The surface this binder covers is a run of β-strands and adjoining loops on a phage tail protein from Clostridium tetani. It mixes hydrophobic side chains with polar and acidic ones. The binder is a 125-residue nanobody, numbered sequentially along its chain rather than by an antibody scheme.

Target sequence: MVFSNIQGIGEIYKIHGCVTSPDSIVINEGTFQSEPVIKVYGSGDIKLKINDDEVTIKKVDGYVTIDSVLKDCYKDDALKNDDMIGEFPIFKVGENAMSFSENVSKIEVSVNEVWI

Starting nanobody: QVQLVESGGGVVQTGDSLMLSCTVSGHTSSIGEMGWFRQTPRKQREFVAAISVRFPLLIYGNSVKGRFTVSRDNAKNMVYLRMNSLKPEDTAVYFCAVLDSSGDLSTDEEDVDYWGQGTQVTVSS

Initially, the binder's CDR2 lies along the target's Ile25–Ile27 strand and reaches across to Ile15 and Val111. Its CDR3 touches the target's Thr20, and its framework Arg72 forms a salt bridge with the target's Glu29. All structures and binding effects here are computed, not measured. Each step mutates the best design so far, called the incumbent.

## Step 1: F55L

How would F55L change the interaction with the target?

Prediction: It likely wouldn't change it. The binder's Phe55, in CDR2, rests on the target's Ile15, His16, Gly17, Val109 and Val111, whereas leucine only grazes His16. The binder's Pro56 and Leu58 gain contacts with the target's Val111 and Glu95, respectively, which may compensate. The incumbent keeps Phe55.

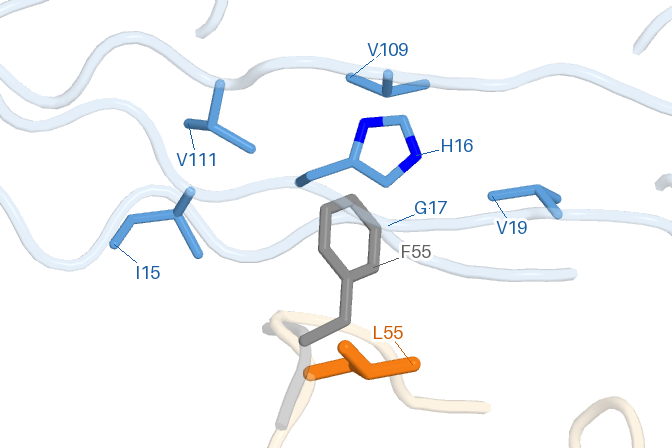
F55L near the target's Ile15, His16 and Val111, with the old side chain gray, the new one orange and target residues blue. In every panel, a dashed line is a polar contact in that particular model; some don't hold up in repeat predictions, and the text doesn't count them.

## Step 2: P56G and D104T

What effect do P56G and D104T have on affinity for the target?

Prediction: Affinity decreases. The binder's Pro56 contacts the target's Ile15, Ile27 and Glu29 and makes a backbone hydrogen bond with Ile27, while its Asp104 hydrogen-bonds to the target's Thr20. The variant cannot be placed reliably. Glycine may loosen CDR2, but either mutation could be responsible, and neither is kept.

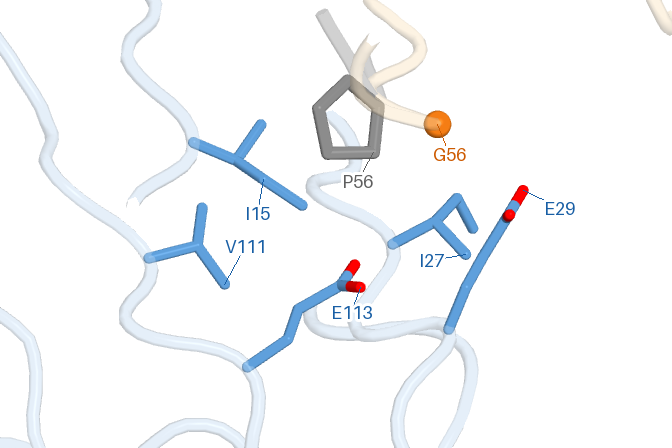
P56G beside the target's Ile15, Ile27 and Glu29.

## Step 3: F55Q and P56I

Up, down or flat: how does the F55Q, P56I variant affect binding?

Prediction: Down. No dependable binding arrangement emerges. Glutamine puts a polar amide on the target's hydrophobic patch around Ile15 and Val111, and isoleucine removes proline's backbone constraint. Either could be costly, and the incumbent stands.

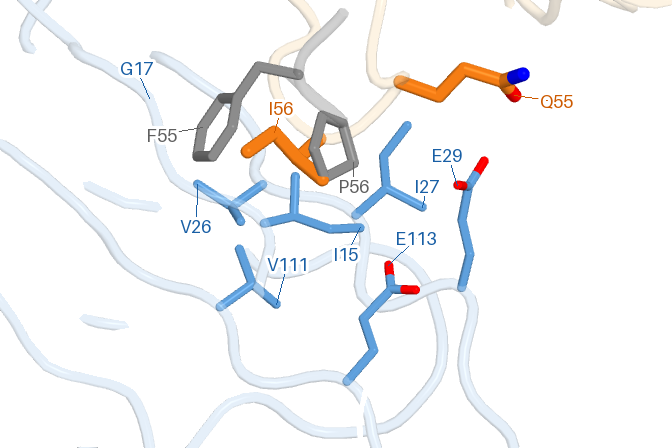
F55Q and P56I, overlaid on the earlier pose, near the target's Ile15, Ile27 and Val111.

## Step 4: S102D and L105D

True or false: would the S102D, L105D variant outperform the incumbent in binding?

Prediction: True, it would outperform it. Neither CDR3 position previously holds a lasting contact, and Asp102 still has none. The binder's Asp105, however, sits against the target's Val19 and Thr20 and hydrogen-bonds to the side chains and backbone of Thr20 and Ser21. A carboxylate suits such a loop, with its hydroxyls and backbone amides.

Meanwhile, the binder's Phe55 gains the target's Val26, its Asp104 releases Thr20, and its Arg72 loses the salt bridge. The two mutations arrive together, so neither earns sole credit. Both enter the incumbent.

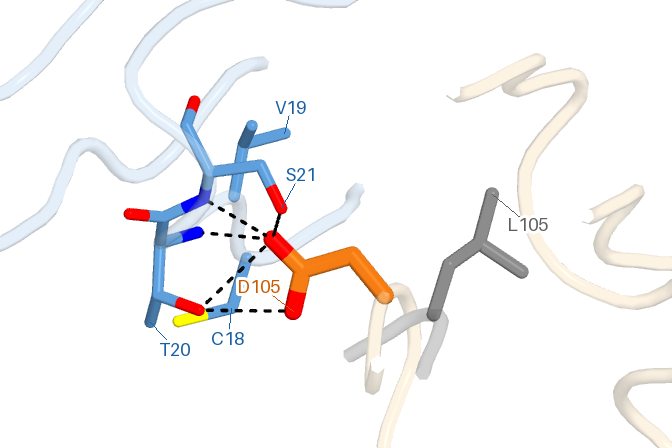
L105D beside the target's Val19, Thr20 and Ser21.

## Step 5: L58A

Is complex formation favoured or disfavoured by L58A?

Prediction: Disfavoured. The binder's Leu58 makes a backbone hydrogen bond with the target's Ile25 and nestles against Ile25 and Ile27. Alanine keeps the bond but reaches neither side chain, and the lost hydrophobic packing probably explains the decline. The binder's Arg72 regains its salt bridge without rescuing the variant. Leu58 stays.

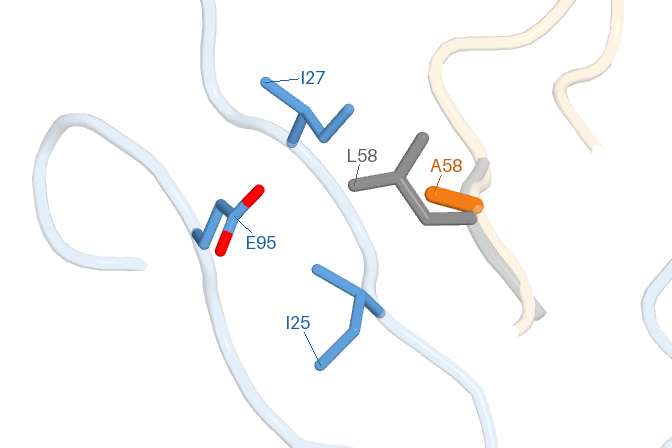
L58A beside the target's Ile25 and Ile27.

## Step 6: D105N

What would D105N do to the interaction with the target?

Prediction: It would likely leave its strength unchanged. Asparagine gives up Asp105's network with the target's Thr20 and Ser21 and instead hydrogen-bonds to the backbone of Cys18. The binder's Ile59 and Asp104 pick up contacts with Ser21 and Thr20, respectively. The charge at 105 and that particular network therefore seem dispensable, though the incumbent retains aspartate.

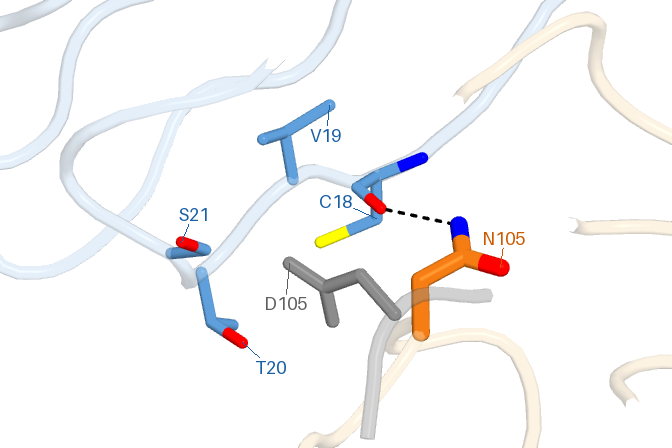
D105N along the target's Cys18 to Ser21.

## Step 7: L57V and L58H

How do L57V and L58H affect affinity?

Prediction: Affinity decreases sharply. The binder's Leu57 lies against the target's Val19, Ser24 and Val26, and its Leu58 against Ile25 and Ile27. The variant has no trustworthy modelled position. Valine shortens one hydrophobic side chain and histidine makes the other polar, so either may undermine this strand contact. Both are discarded.

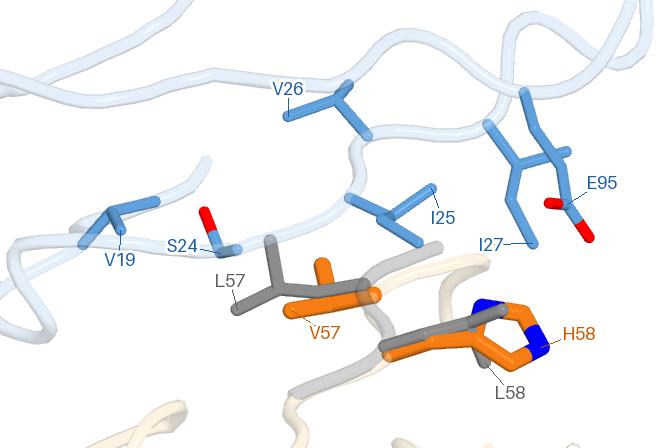
L57V and L58H, overlaid on the earlier pose, near the target's Val19, Ile25 and Ile27.

## Step 8: L58V

Does L58V move binding up, move it down or leave it flat?

Prediction: Up. Unlike alanine, valine preserves the packing against the target's Ile25 and Ile27 as well as the backbone bond. Its β-branched shape favours extended backbone, which may steady the pairing with the target strand. Elsewhere, the binder's Asp105 adds a backbone hydrogen bond to the target's Thr20, and its Leu57 loses Val26. Val58 joins the incumbent.

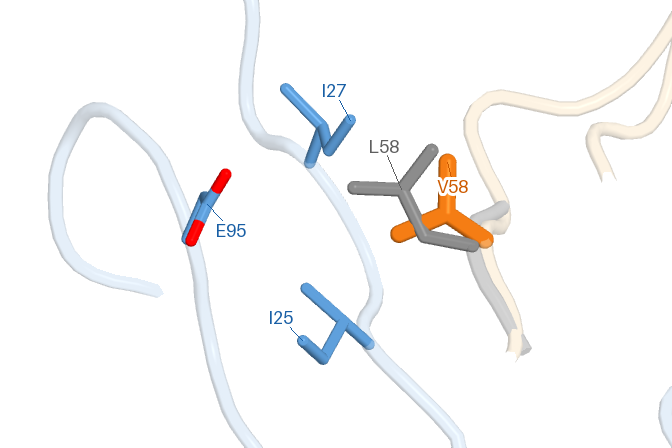
L58V beside the target's Ile25 and Ile27.

## Step 9: D104E

True or false: would D104E bind better than the incumbent?

Prediction: True. In the incumbent, the binder's Asp104 again leans on the target's Thr20, and glutamate does the same. The extra methylene may let the acid sit more comfortably, but the contacts do not explain the gain. Glu104 is carried forward.

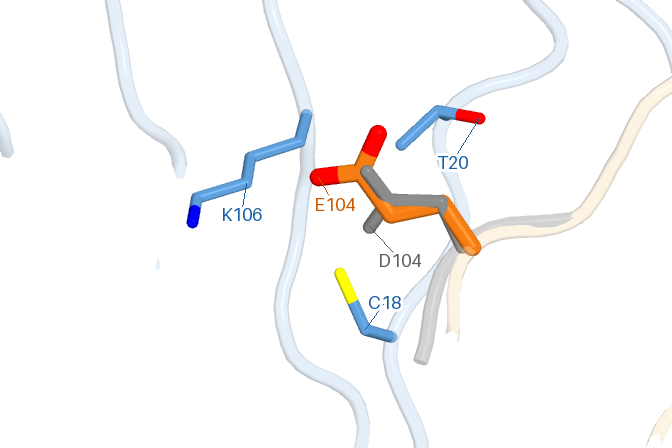
D104E near the target's Cys18, Thr20 and Lys106.

## Step 10: P56L and D105H

Do P56L and D105H favour or disfavour complex formation?

Prediction: They strongly disfavour it. The changes replace the binder's proline at the target's Ile15 and Ile27 and put a bulky ring where aspartate bonds to the target's Thr20 and Ser21. No convincing complex results, and the damage cannot be divided between the two sites. The incumbent holds.

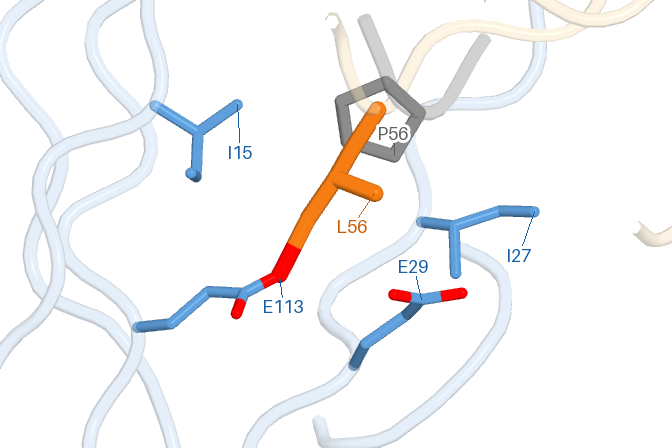
P56L beside the target's Ile15 and Ile27.

## Step 11: S101G

How would S101G alter the interaction?

Prediction: It would weaken it. Neither serine nor glycine at this CDR3 position touches the target consistently, yet the neighbours shift. The binder's Glu104 leaves the target's Thr20 for a backbone bond with Cys18, and its Asp105 loses a backbone bond to Thr20. Glycine's flexibility may unsettle the loop. Ser101 remains.

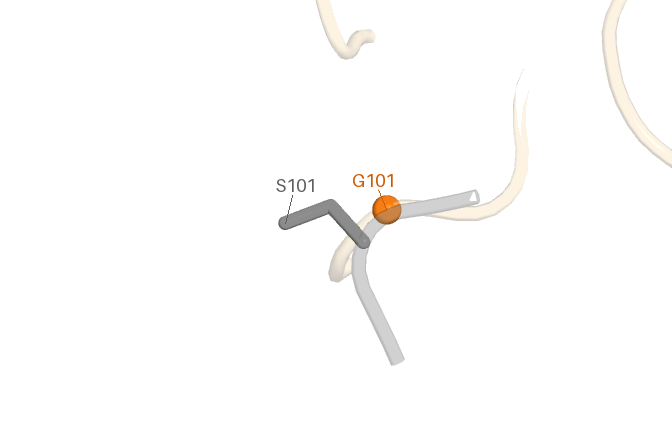
S101G, with no target residue near enough to be drawn.

## Step 12: E104S

What is the effect of E104S on affinity?

Prediction: Affinity decreases. The binder's Glu104 rests on the target's Thr20, while serine merely brushes Cys18. With glutamate ahead of both aspartate and serine, reach plausibly matters here, and charge may contribute too. Glu104 stays.

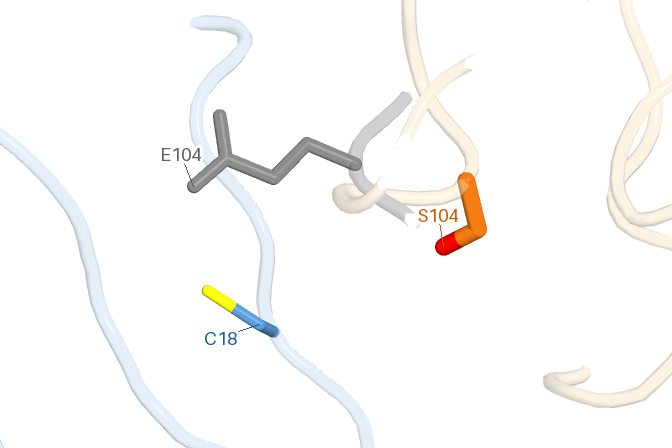
E104S near the target's Cys18, with the old binder overlaid on the new pose.

## Step 13: P56R

Up, down or flat: where does P56R take binding?

Prediction: Down. Arginine retains proline's contacts with the target's Ile15 and Ile27, including the backbone bond, and adds salt bridges to Glu29 and Glu113. The binder's Glu104 also pairs with the target's Lys106, but its Val58 stops packing against Ile25. Exposed salt bridges often yield little because water competes for them, and here they may not repay the loss of that packing and of proline's rigidity. Pro56 is retained.

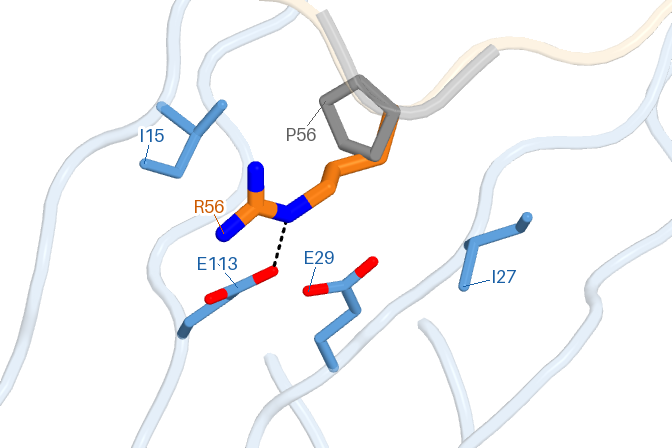
P56R near the target's Ile15, Ile27, Glu29 and Glu113.

## Step 14: I59T

True or false: would I59T outperform the incumbent in binding?

Prediction: False, it would underperform badly. Both isoleucine and threonine at this CDR2 position touch the target's Ser21, and the losses appear in CDR3. The binder's Glu104 comes off the target's Thr20, and its Asp105 loses Val19 and the bond to Thr20's backbone. The larger, nonpolar isoleucine may help seat CDR3, and it stays.

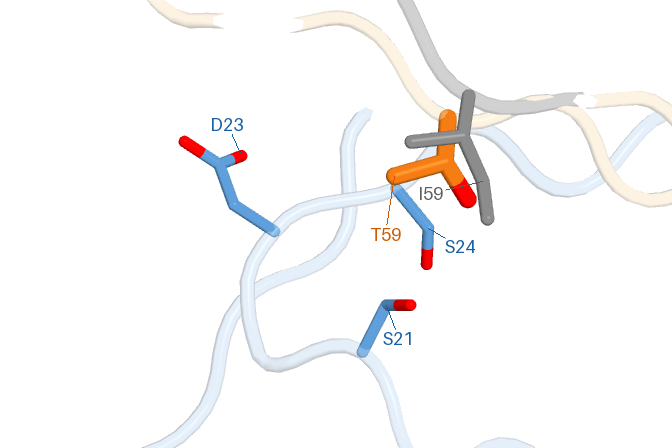
I59T near the target's Ser21, Asp23 and Ser24.

## Step 15: L57A

Is complex formation favoured or disfavoured by L57A?

Prediction: Strongly disfavoured. The binder's Leu57 fits against the target's Val19 and Ser24, and with alanine the binder cannot be positioned with confidence. As a lone mutation, this suggests that leucine's hydrophobic bulk anchors CDR2, consistent with the earlier loss involving L57V. Leu57 is kept.

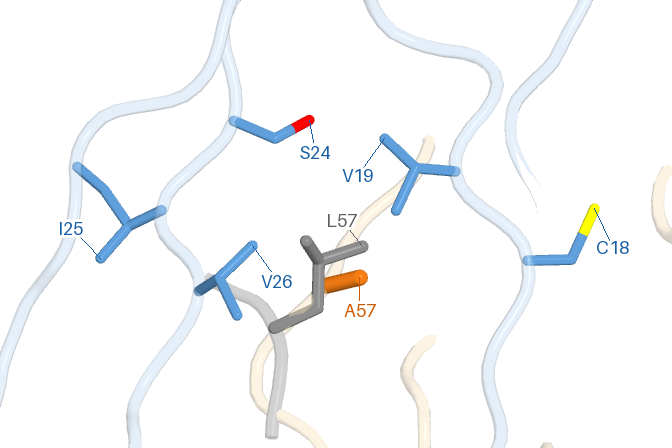
L57A near the target's Val19, Ser24 and Val26.

## Step 16: R54M and P56W

How would R54M and P56W change the interaction with the target?

Prediction: They would weaken it. The binder's Arg54 only skims the target's Ile15, whereas methionine settles on Tyr13. Tryptophan keeps the backbone bond to the target's Ile27 but spreads over Ile15, Gly17, Val19, Val109 and Val111, while the binder's Phe55 loses Ile15, His16 and Gly17. The two rings appear to compete for one patch, although R54M may share the blame. Neither mutation is adopted.

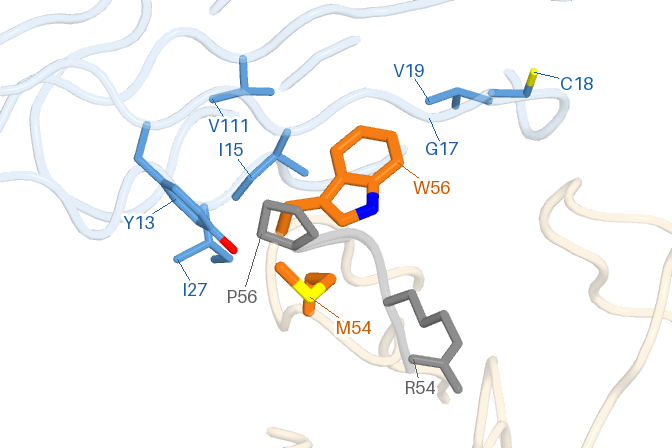
R54M and P56W near the target's Tyr13, Ile15, Gly17 and Val111.

## What the target wants

The best design is the incumbent from step 9, carrying L58V, S102D, D104E and L105D. It is predicted to bind far better than the start, with moderate confidence in the modelled interface, which also has a salt bridge from the binder's Lys65 to the target's Asp23.

Final nanobody: QVQLVESGGGVVQTGDSLMLSCTVSGHTSSIGEMGWFRQTPRKQREFVAAISVRFPLVIYGNSVKGRFTVSRDNAKNMVYLRMNSLKPEDTAVYFCAVLDSDGEDSTDEEDVDYWGQGTQVTVSS

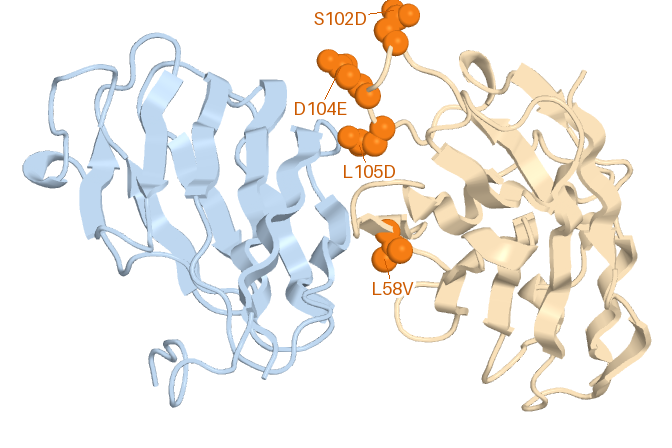
The final complex, with the target pale blue, the binder pale orange and side chains that differ from the start as orange spheres.

The predictions favour a hydrophobic CDR2 paired by backbone bonds with the target's Ile25 and Ile27. On the binder, that means proline at 56, leucine at 57 against the target's Val19, valine at 58 over the two isoleucines, and isoleucine at 59 beside the target's Ser21. Position 55 accepts phenylalanine or leucine.

In CDR3, they favour polar partners for the target's loop around Thr20: glutamate at binder position 104, and aspartate or asparagine at 105. Asp102 accompanies the gain at 105, but its own contribution is unknown.

They argue against alanine at 57 or 58, threonine at 59, glycine at 101 and serine at 104. Every variant lacking Pro56 also fares worse, although only arginine is tested alone, and its added salt bridges do not make up for what it loses.